User: The target is the type II secretion system protein GspE N-terminal domain-containing protein from Hydrogenobacter.

Target sequence: MKDADIIKELIRRNKIRKEDVETFLREKNKDESILLFLVRKGIMSEDEALEFSQDLLMSQEDVKTKDILIDEGVLLEDRYLLYRVKDSTYAVPYSHIRTLELKGKTVVIYTGGIERITIPLKDEETARSLFDQILLNIERLYIR

Starting minibinder: SISFEEAVDIVNVQLAFGGSRRRLEVALRVLEQFERANEREGDPERVRVVRSLMRQVRRQLRQ

Modelled complex:
Amino acid sequence: MKDADIIKELIRRNKIRKEDVETFLREKNKDESILLFLVRKGIMSEDEALEFSQDLLMSQEDVKTKDILIDEGVLLEDRYLLYRVKDSTYAVPYSHIRTLELKGKTVVIYTGGIERITIPLKDEETARSLFDQILLNIERLYIR
Amino acid sequence: SISFEEAVDIVNVQLAFGGSRRRLEVALRVLEQFERANEREGDPERVRVVRSLMRQVRRQLRQ
Repeated sequence: MKDADIIKELIRRNKIRKEDVETFLREKNKDESILLFLVRKGIMSEDEALEFSQDLLMSQEDVKTKDILIDEGVLLEDRYLLYRVKDSTYAVPYSHIRTLELKGKTVVIYTGGIERITIPLKDEETARSLFDQILLNIERLYIR
Repeated sequence: SISFEEAVDIVNVQLAFGGSRRRLEVALRVLEQFERANEREGDPERVRVVRSLMRQVRRQLRQ
């Protein structure tokens, strides 16, 4: 698919206006990435482009991993994660995470108290994916 | 899901602005998905583009 799909998503996220699209396409070099073009023109920052591109990459990976995480009791929301285990559900805001540990198939979350939230996963790939997604969400808190 | 052209654009952003090791590892896994898909569909030009990006990502990961 063409640059149009990225443009639709940028409009959806209010990063550009639909009215401005034709002008941008006239001014963009033919072989230039639309995201790099927007950074060059000062319409997006480098950090915004990195975050947007990362969100789309994670979205591309996420369908299979998301189903596996849900089956393991983990739901990743924009500002917090939910972890359901037995008779409990933990809601952990990403802003409250002080330390994140990846230990084999297990992700361990430290929020600054004595307790830690231990999330065992089916395999190392799933644990790494969860670990990476939590870190990306934490990084997003600082990129505004 | 994202298109081939979107994937190329997105990975180029990661390469240009210094995506973290974790971000580059995700990019590599996504590129592997597109490599397999375009091999199945018999699109050798797209396979060449993907493999070039994969080499660039792997190069950055070695640093």

Model: All structures and binding outcomes discussed here are computed predictions, not measurements.

User: What happens with I to H at position 2, D to N at position 9 and F to V at position 17 of the binder?

Model: This variant greatly underperforms the starting design in silico, so the start remains the incumbent. There, binder I2 meets target Q60, binder D9 meets target I6 and S33, and binder F17 rests against target L36, V39, E46 and L50. Valine may be too short for that largely hydrophobic patch, but the variant cannot be placed reliably and no mutation is isolated.

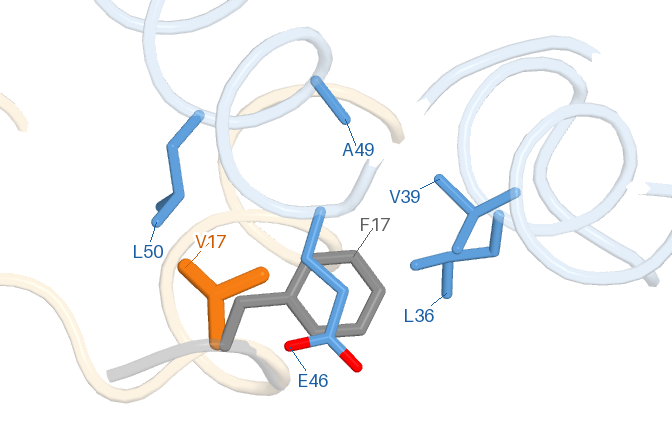
F to V at position 17, overlaid on the incumbent's pose, with the old side chain gray, the new one orange and target residues including L36, V39 and L50 blue. The close-ups each come from a single predicted structure, whose polar contacts are dashed; a bond that most other predictions lack is treated as absent in the text.

User: How about F to Y at position 4 and R to Y at position 22?

Model: Predicted binding is essentially unchanged, and neither mutation is kept. Position 4, in helix 1, has no lasting target contact either way. In helix 2, binder Y22 reaches target M58 where arginine had no stable partner, but packing against target L50 and E61 is lost elsewhere, perhaps offsetting the gain.

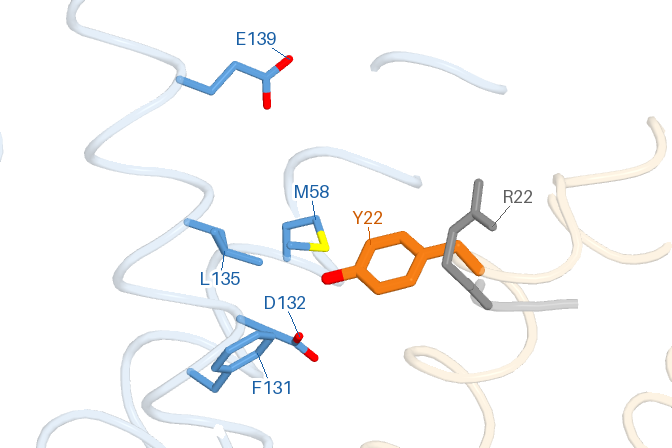
R to Y at position 22, with target M58, D132 and L135.

User: And I to W at position 10 with F to R at position 17?

Model: Predicted binding is much weaker. In helix 1, binder I10 lies against target S53, L56 and L57, where tryptophan may be too bulky, while arginine would bring charge to the hydrophobic patch around binder position 17. Either could explain why no dependable binding arrangement emerges.

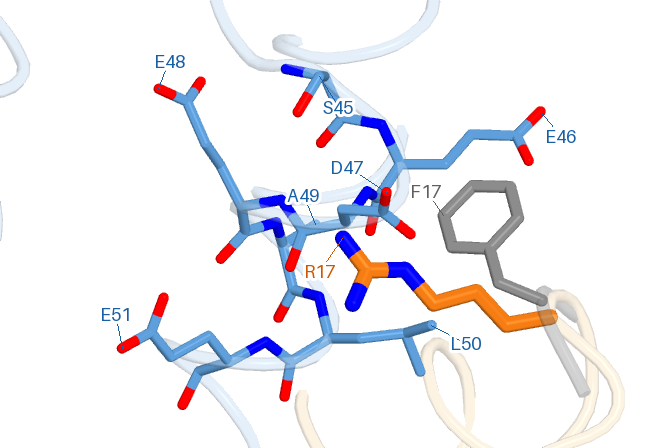
F to R at position 17, overlaid on the incumbent's pose beside target E46, A49 and L50.

User: What do Q to Y at position 14 and A to L at position 16 do?

Model: Together they underperform in silico. Binder Q14 hydrogen-bonds to target S53 and the backbone of L50, while binder A16 just grazes target L36. Larger side chains could disrupt those bonds or crowd helix 1, though the variant's own contacts are uncertain.

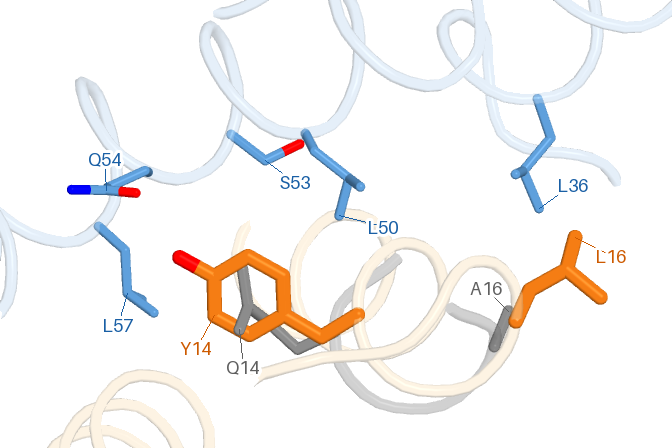
Q to Y at position 14 and A to L at position 16, with target L36, L50 and S53.

User: What about E to Y at position 6 and D to L at position 9?

Model: Predicted binding is weaker. Both helix 1 acids sit near like charges, binder E6 by target D5 and binder D9 by target D3, so replacing them looks attractive. Yet both touch target I6, and binder E6 hydrogen-bonds to its backbone. Hydrophobic replacements may suit this polar edge poorly, but the variant's placement is too uncertain to tell.

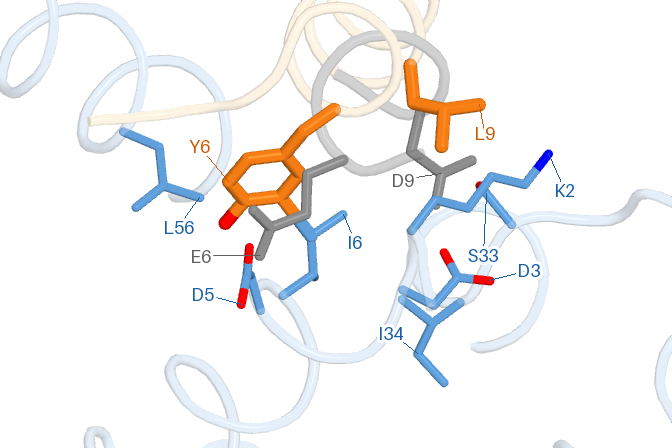
E to Y at position 6 and D to L at position 9, with target D3, D5, I6 and S33.

User: How does V to T at position 26 fare?

Model: It runs about level with the incumbent in silico and is not adopted. Threonine resembles valine in shape and keeps this helix 2 contact with target L57 and M58, so the added hydroxyl seems tolerated.

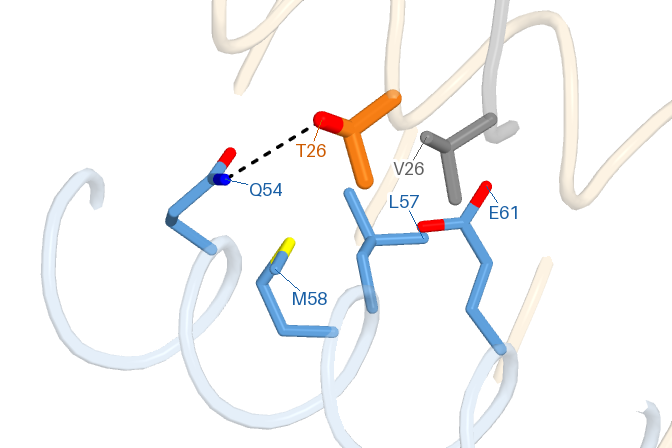
V to T at position 26, with target L57 and M58.

User: And E to Q at position 6?

Model: Predicted binding stays about the same, so binder E6 remains. Glutamine removes the like charge beside target D5 and still touches target I6, but the backbone hydrogen bond disappears, along with some packing elsewhere. Relief and loss may roughly cancel.

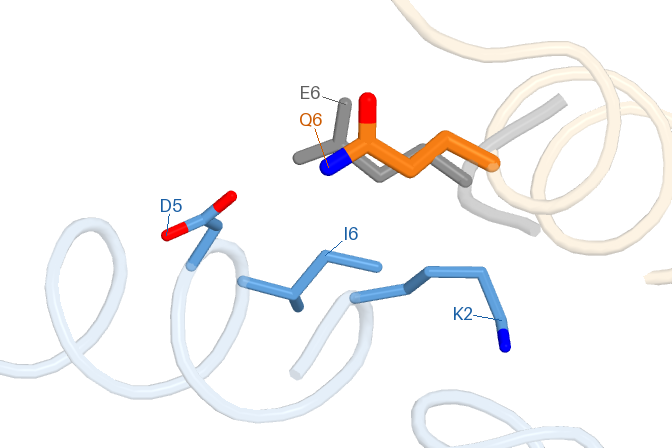
E to Q at position 6, with target K2, D5 and I6.

User: What comes of V to K at position 13, R to S at position 29 and Q to T at position 33?

Model: The variant underperforms in silico. Binder V13 nestles among target L35, L36, A49, L50 and S53, an awkward place for a charge. In helix 2, serine cannot reproduce the salt bridge from binder R29 to target E61, while binder Q33 only brushes the target. Without a trustworthy model of the complex, the cause stays open.

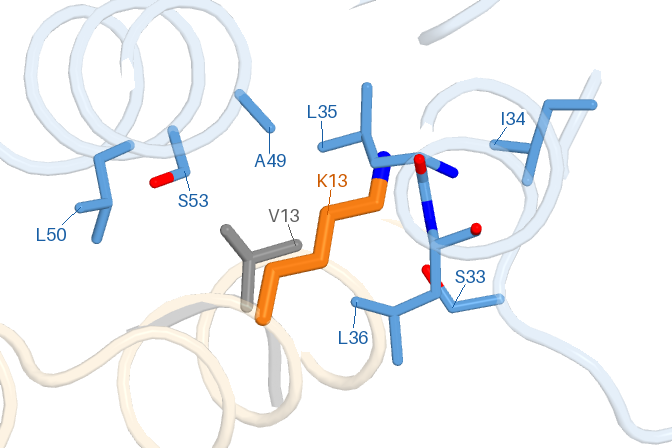
V to K at position 13, overlaid on the incumbent's pose among target L35, L36, A49 and L50.

User: What does I to A at position 10 do?

Model: Predicted binding is much stronger, and this variant becomes the incumbent. Alanine still touches target S53, L56 and L57, and binder I2 now reaches target L56. Some contacts go, including binder Q14 against target L57 and the hydrogen bond from binder E6. A small side chain plausibly lets the helices settle together more comfortably, which also fits the poor showing of the tryptophan variant.

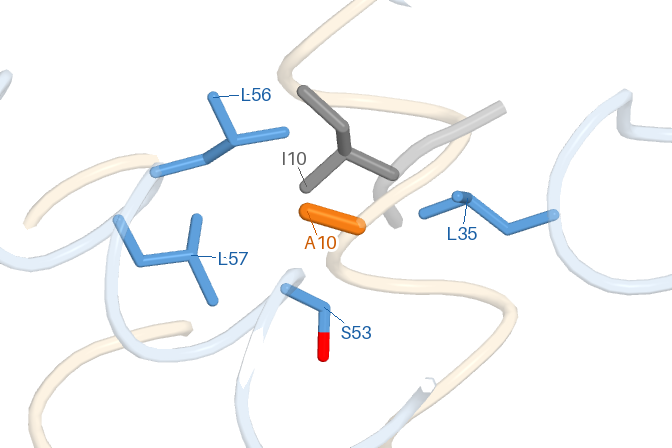
I to A at position 10, with target S53, L56 and L57.

User: How about F to H at position 17, V to D at position 30 and Q to E at position 33?

Model: In silico, this underperforms the new incumbent by a wide margin. No clear bound arrangement emerges, and each mutation is suspect. Histidine makes position 17 more polar, aspartate puts charge where binder V30 meets target L57 and Q60, and glutamate alters binder Q33, which in the incumbent hydrogen-bonds to target Q60.

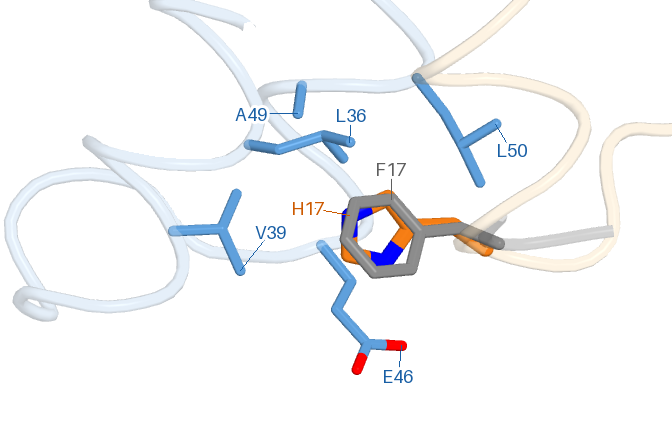
F to H at position 17, overlaid on the incumbent's pose near target L36, V39 and L50.

User: And I to E at position 2 with Q to T at position 14?

Model: Predicted binding is weaker. In the binder's opening loop, glutamate loses isoleucine's packing with target L56 and Q60 and the backbone hydrogen bond to Q60. The shorter threonine only skims target L50, S53 and L57, without glutamine's hydrogen bonds. Either loss could be responsible.

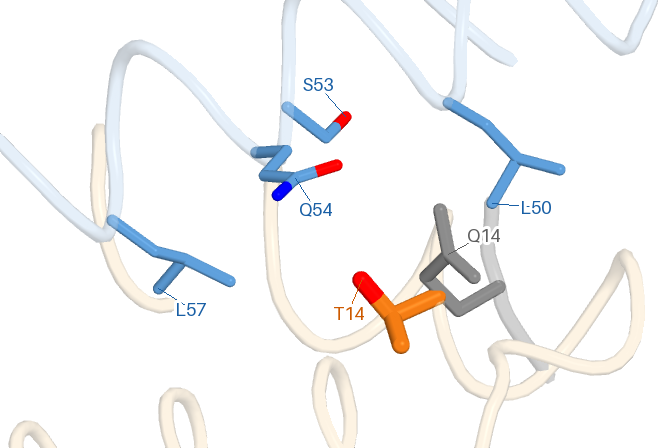
Q to T at position 14, with target L50, S53 and L57.

User: What about E to D at position 5, V to S at position 13 and F to V at position 34?

Model: This variant outperforms the incumbent in silico, and all three mutations carry forward. Their own contacts do not explain it: binder D5 trades contact with target K2 for a like charge near target D3, binder S13 retains only target L35, and binder V34 loses target Q60. Elsewhere, binder S3 gains a hydrogen bond to target D5, and binder D9 switches its hydrogen bond from target S33 to the I34 backbone. Helix 1 may sit more favorably, but no single mutation earns the credit.

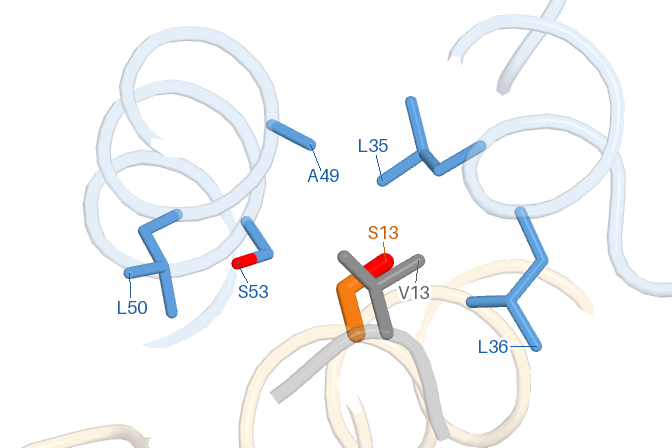
V to S at position 13, with target L35, L36 and S53.

User: How does F to S at position 17 compare?

Model: Predicted binding is far weaker. Binder F17 covers target L36, V39, E46, A49 and L50, and with serine the binder has no well-defined placement. This lone mutation suggests that the patch needs a substantial hydrophobic side chain.

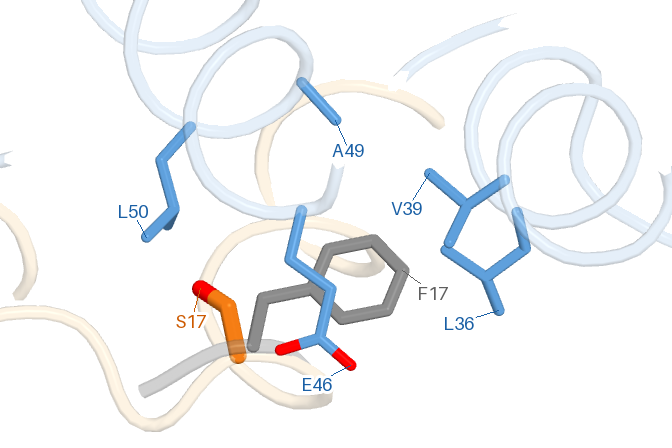
F to S at position 17, overlaid on the incumbent's pose near target L36, V39 and L50.

User: What follows from E to P at position 6, S to Q at position 13 and R to K at position 29?

Model: The combination underperforms badly in silico. Proline could disturb helix 1 beside target D5 and I6, glutamine could crowd target L35, and lysine could alter the salt bridge to target E61. These remain guesses, since the variant's contacts cannot be assigned.

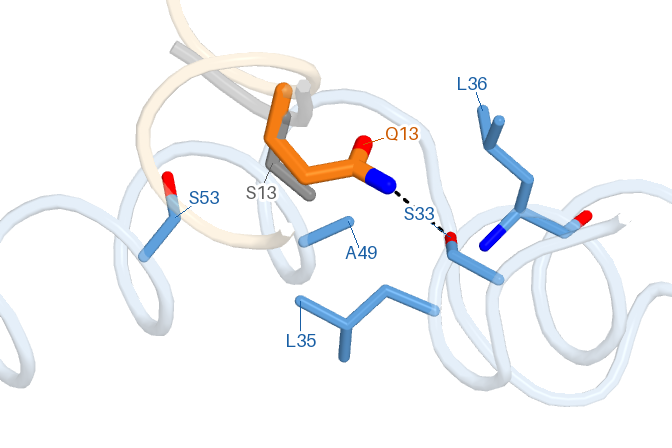
S to Q at position 13, with target L35, L36 and S53.

User: And R to I at position 22?

Model: Predicted binding is much weaker. Although binder R22 had no stable partner at the start, in this incumbent it forms a salt bridge with target D132 and lies against target L135 and L136. Isoleucine lacks both the charge and the reach, which may be why the variant finds no convincing fit.

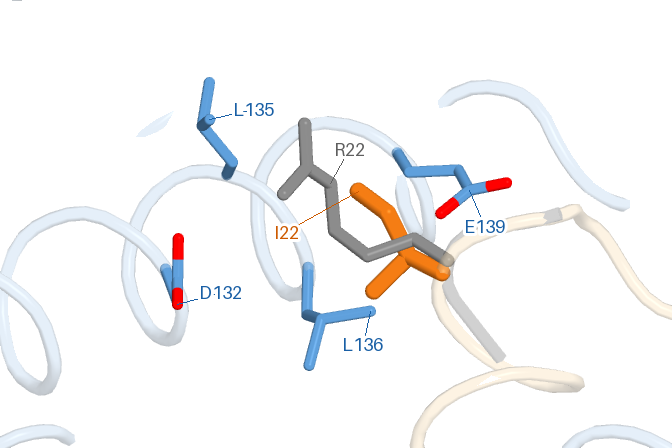
R to I at position 22, overlaid on the incumbent's pose near target D132, L135 and L136.

User: What does E to P at position 6 do alone?

Model: It underperforms in silico, though less severely than the combination containing it. Proline removes the like charge and still touches target D5, but loses target I6. That loss, or proline's strain on a helix, may outweigh a new salt bridge from binder R29 to target D132.

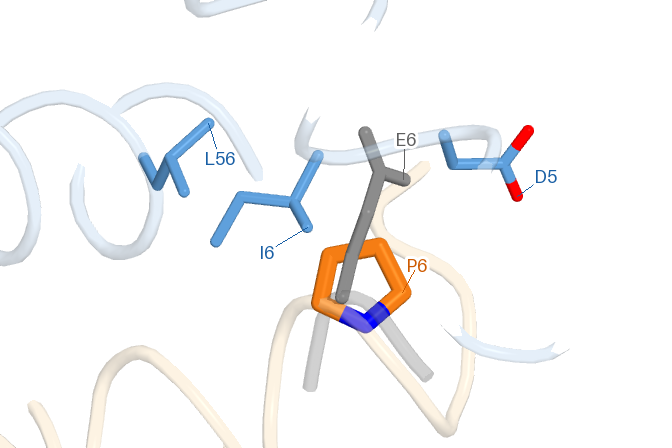
E to P at position 6, with target D5 and I6.

User: How about D to R at position 5 and V to N at position 30?

Model: The pair makes predicted binding far weaker. Arginine should complement target D3, so suspicion leans toward the polar asparagine, which replaces binder V30 against target L57 and Q60. However, the mutations are not separated, and the modelled complex is unreliable.

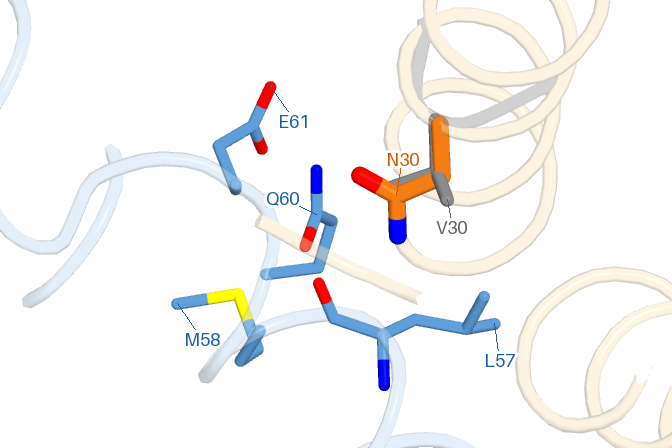
V to N at position 30, overlaid on the incumbent's pose near target L57 and Q60.

User: What happens with E to R at position 6?

Model: It greatly underperforms in silico. Arginine touches target D5 but forms no salt bridge, and it loses target I6. Packing against target I34 and L136 also disappears elsewhere. Since glutamine kept target I6 and held level, whereas proline and arginine lose it, that contact may matter more than charge.

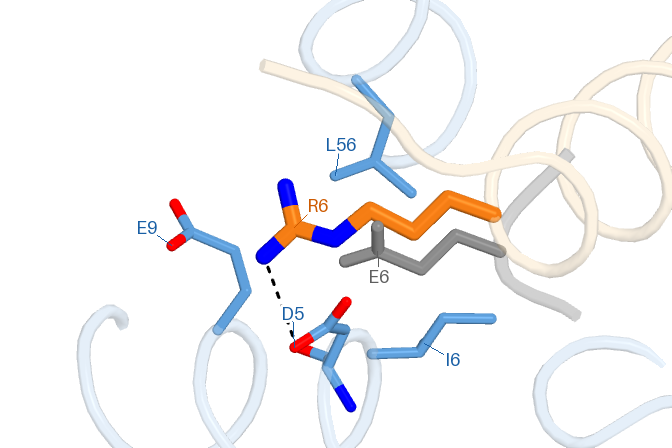
E to R at position 6, with target D5, I6 and E9.

User: And S to V at position 13 with F to L at position 17?

Model: Predicted binding is stronger, making this the incumbent. Valine, the starting residue, reaches beyond target L35 to regain L36, A49, L50 and S53. Binder L17 gives up target V39 and A49 but holds L36, E46 and L50. The pair may fill the hydrophobic patch better, though their separate effects are unknown.

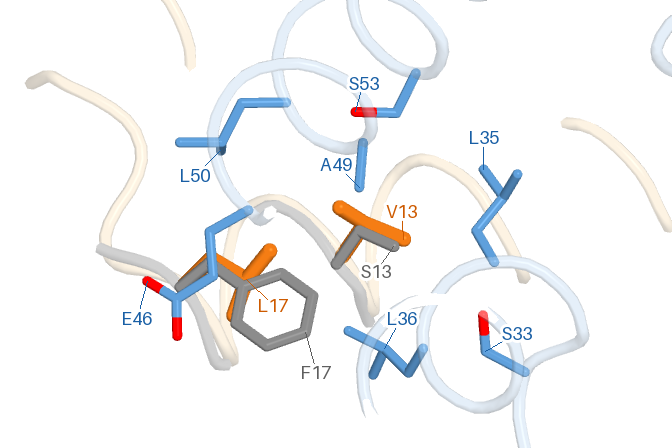
S to V at position 13 and F to L at position 17, with target L35, L36, E46 and L50.

User: Which design ranks best overall, and what does this target want from a binder?

Model: That last variant ranks best, with far stronger predicted binding than the start and a confidently modelled interface. It carries E to D at position 5, I to A at position 10, F to L at position 17 and F to V at position 34.

Final sequence: SISFDEAVDAVNVQLALGGSRRRLEVALRVLEQVERANEREGDPERVRVVRSLMRQVRRQLRQ

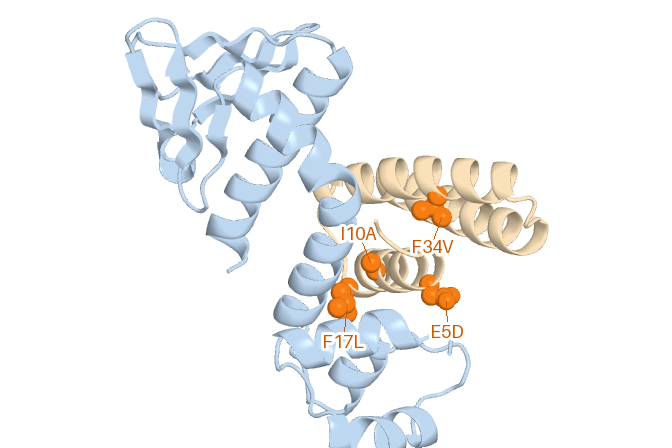
The whole final complex, with the target pale blue, the binder pale orange and side chains that differ from the start as orange spheres.

The predictions favor a helix 1 face with carefully sized hydrophobic side chains. The clearest gain is a small alanine at binder position 10, against target S53 and L57. Position 17 suits leucine or phenylalanine against target L36 and L50, and position 13 suits a compact residue, with valine in the best design and serine tolerated.

Around that core, the favored design keeps binder I2 and V30 against target L57 and Q60, and binder Q14 hydrogen-bonded to target L50 and S53. Binder D9 hydrogen-bonds to target S33 and I34, and binder R29 pairs with target E61 and D132. The evidence for these positions comes from combined mutations. Single mutations support glutamate or glutamine at binder position 6 and valine or threonine at 26. They also favor arginine over isoleucine at 22, although its contacts vary between designs and are absent from the final interface.

The predictions argue against bulk at binder position 10, small or polar residues at 17, and proline or arginine at 6. More tentatively, they disfavor long polar side chains at 13 and polar ones at 30.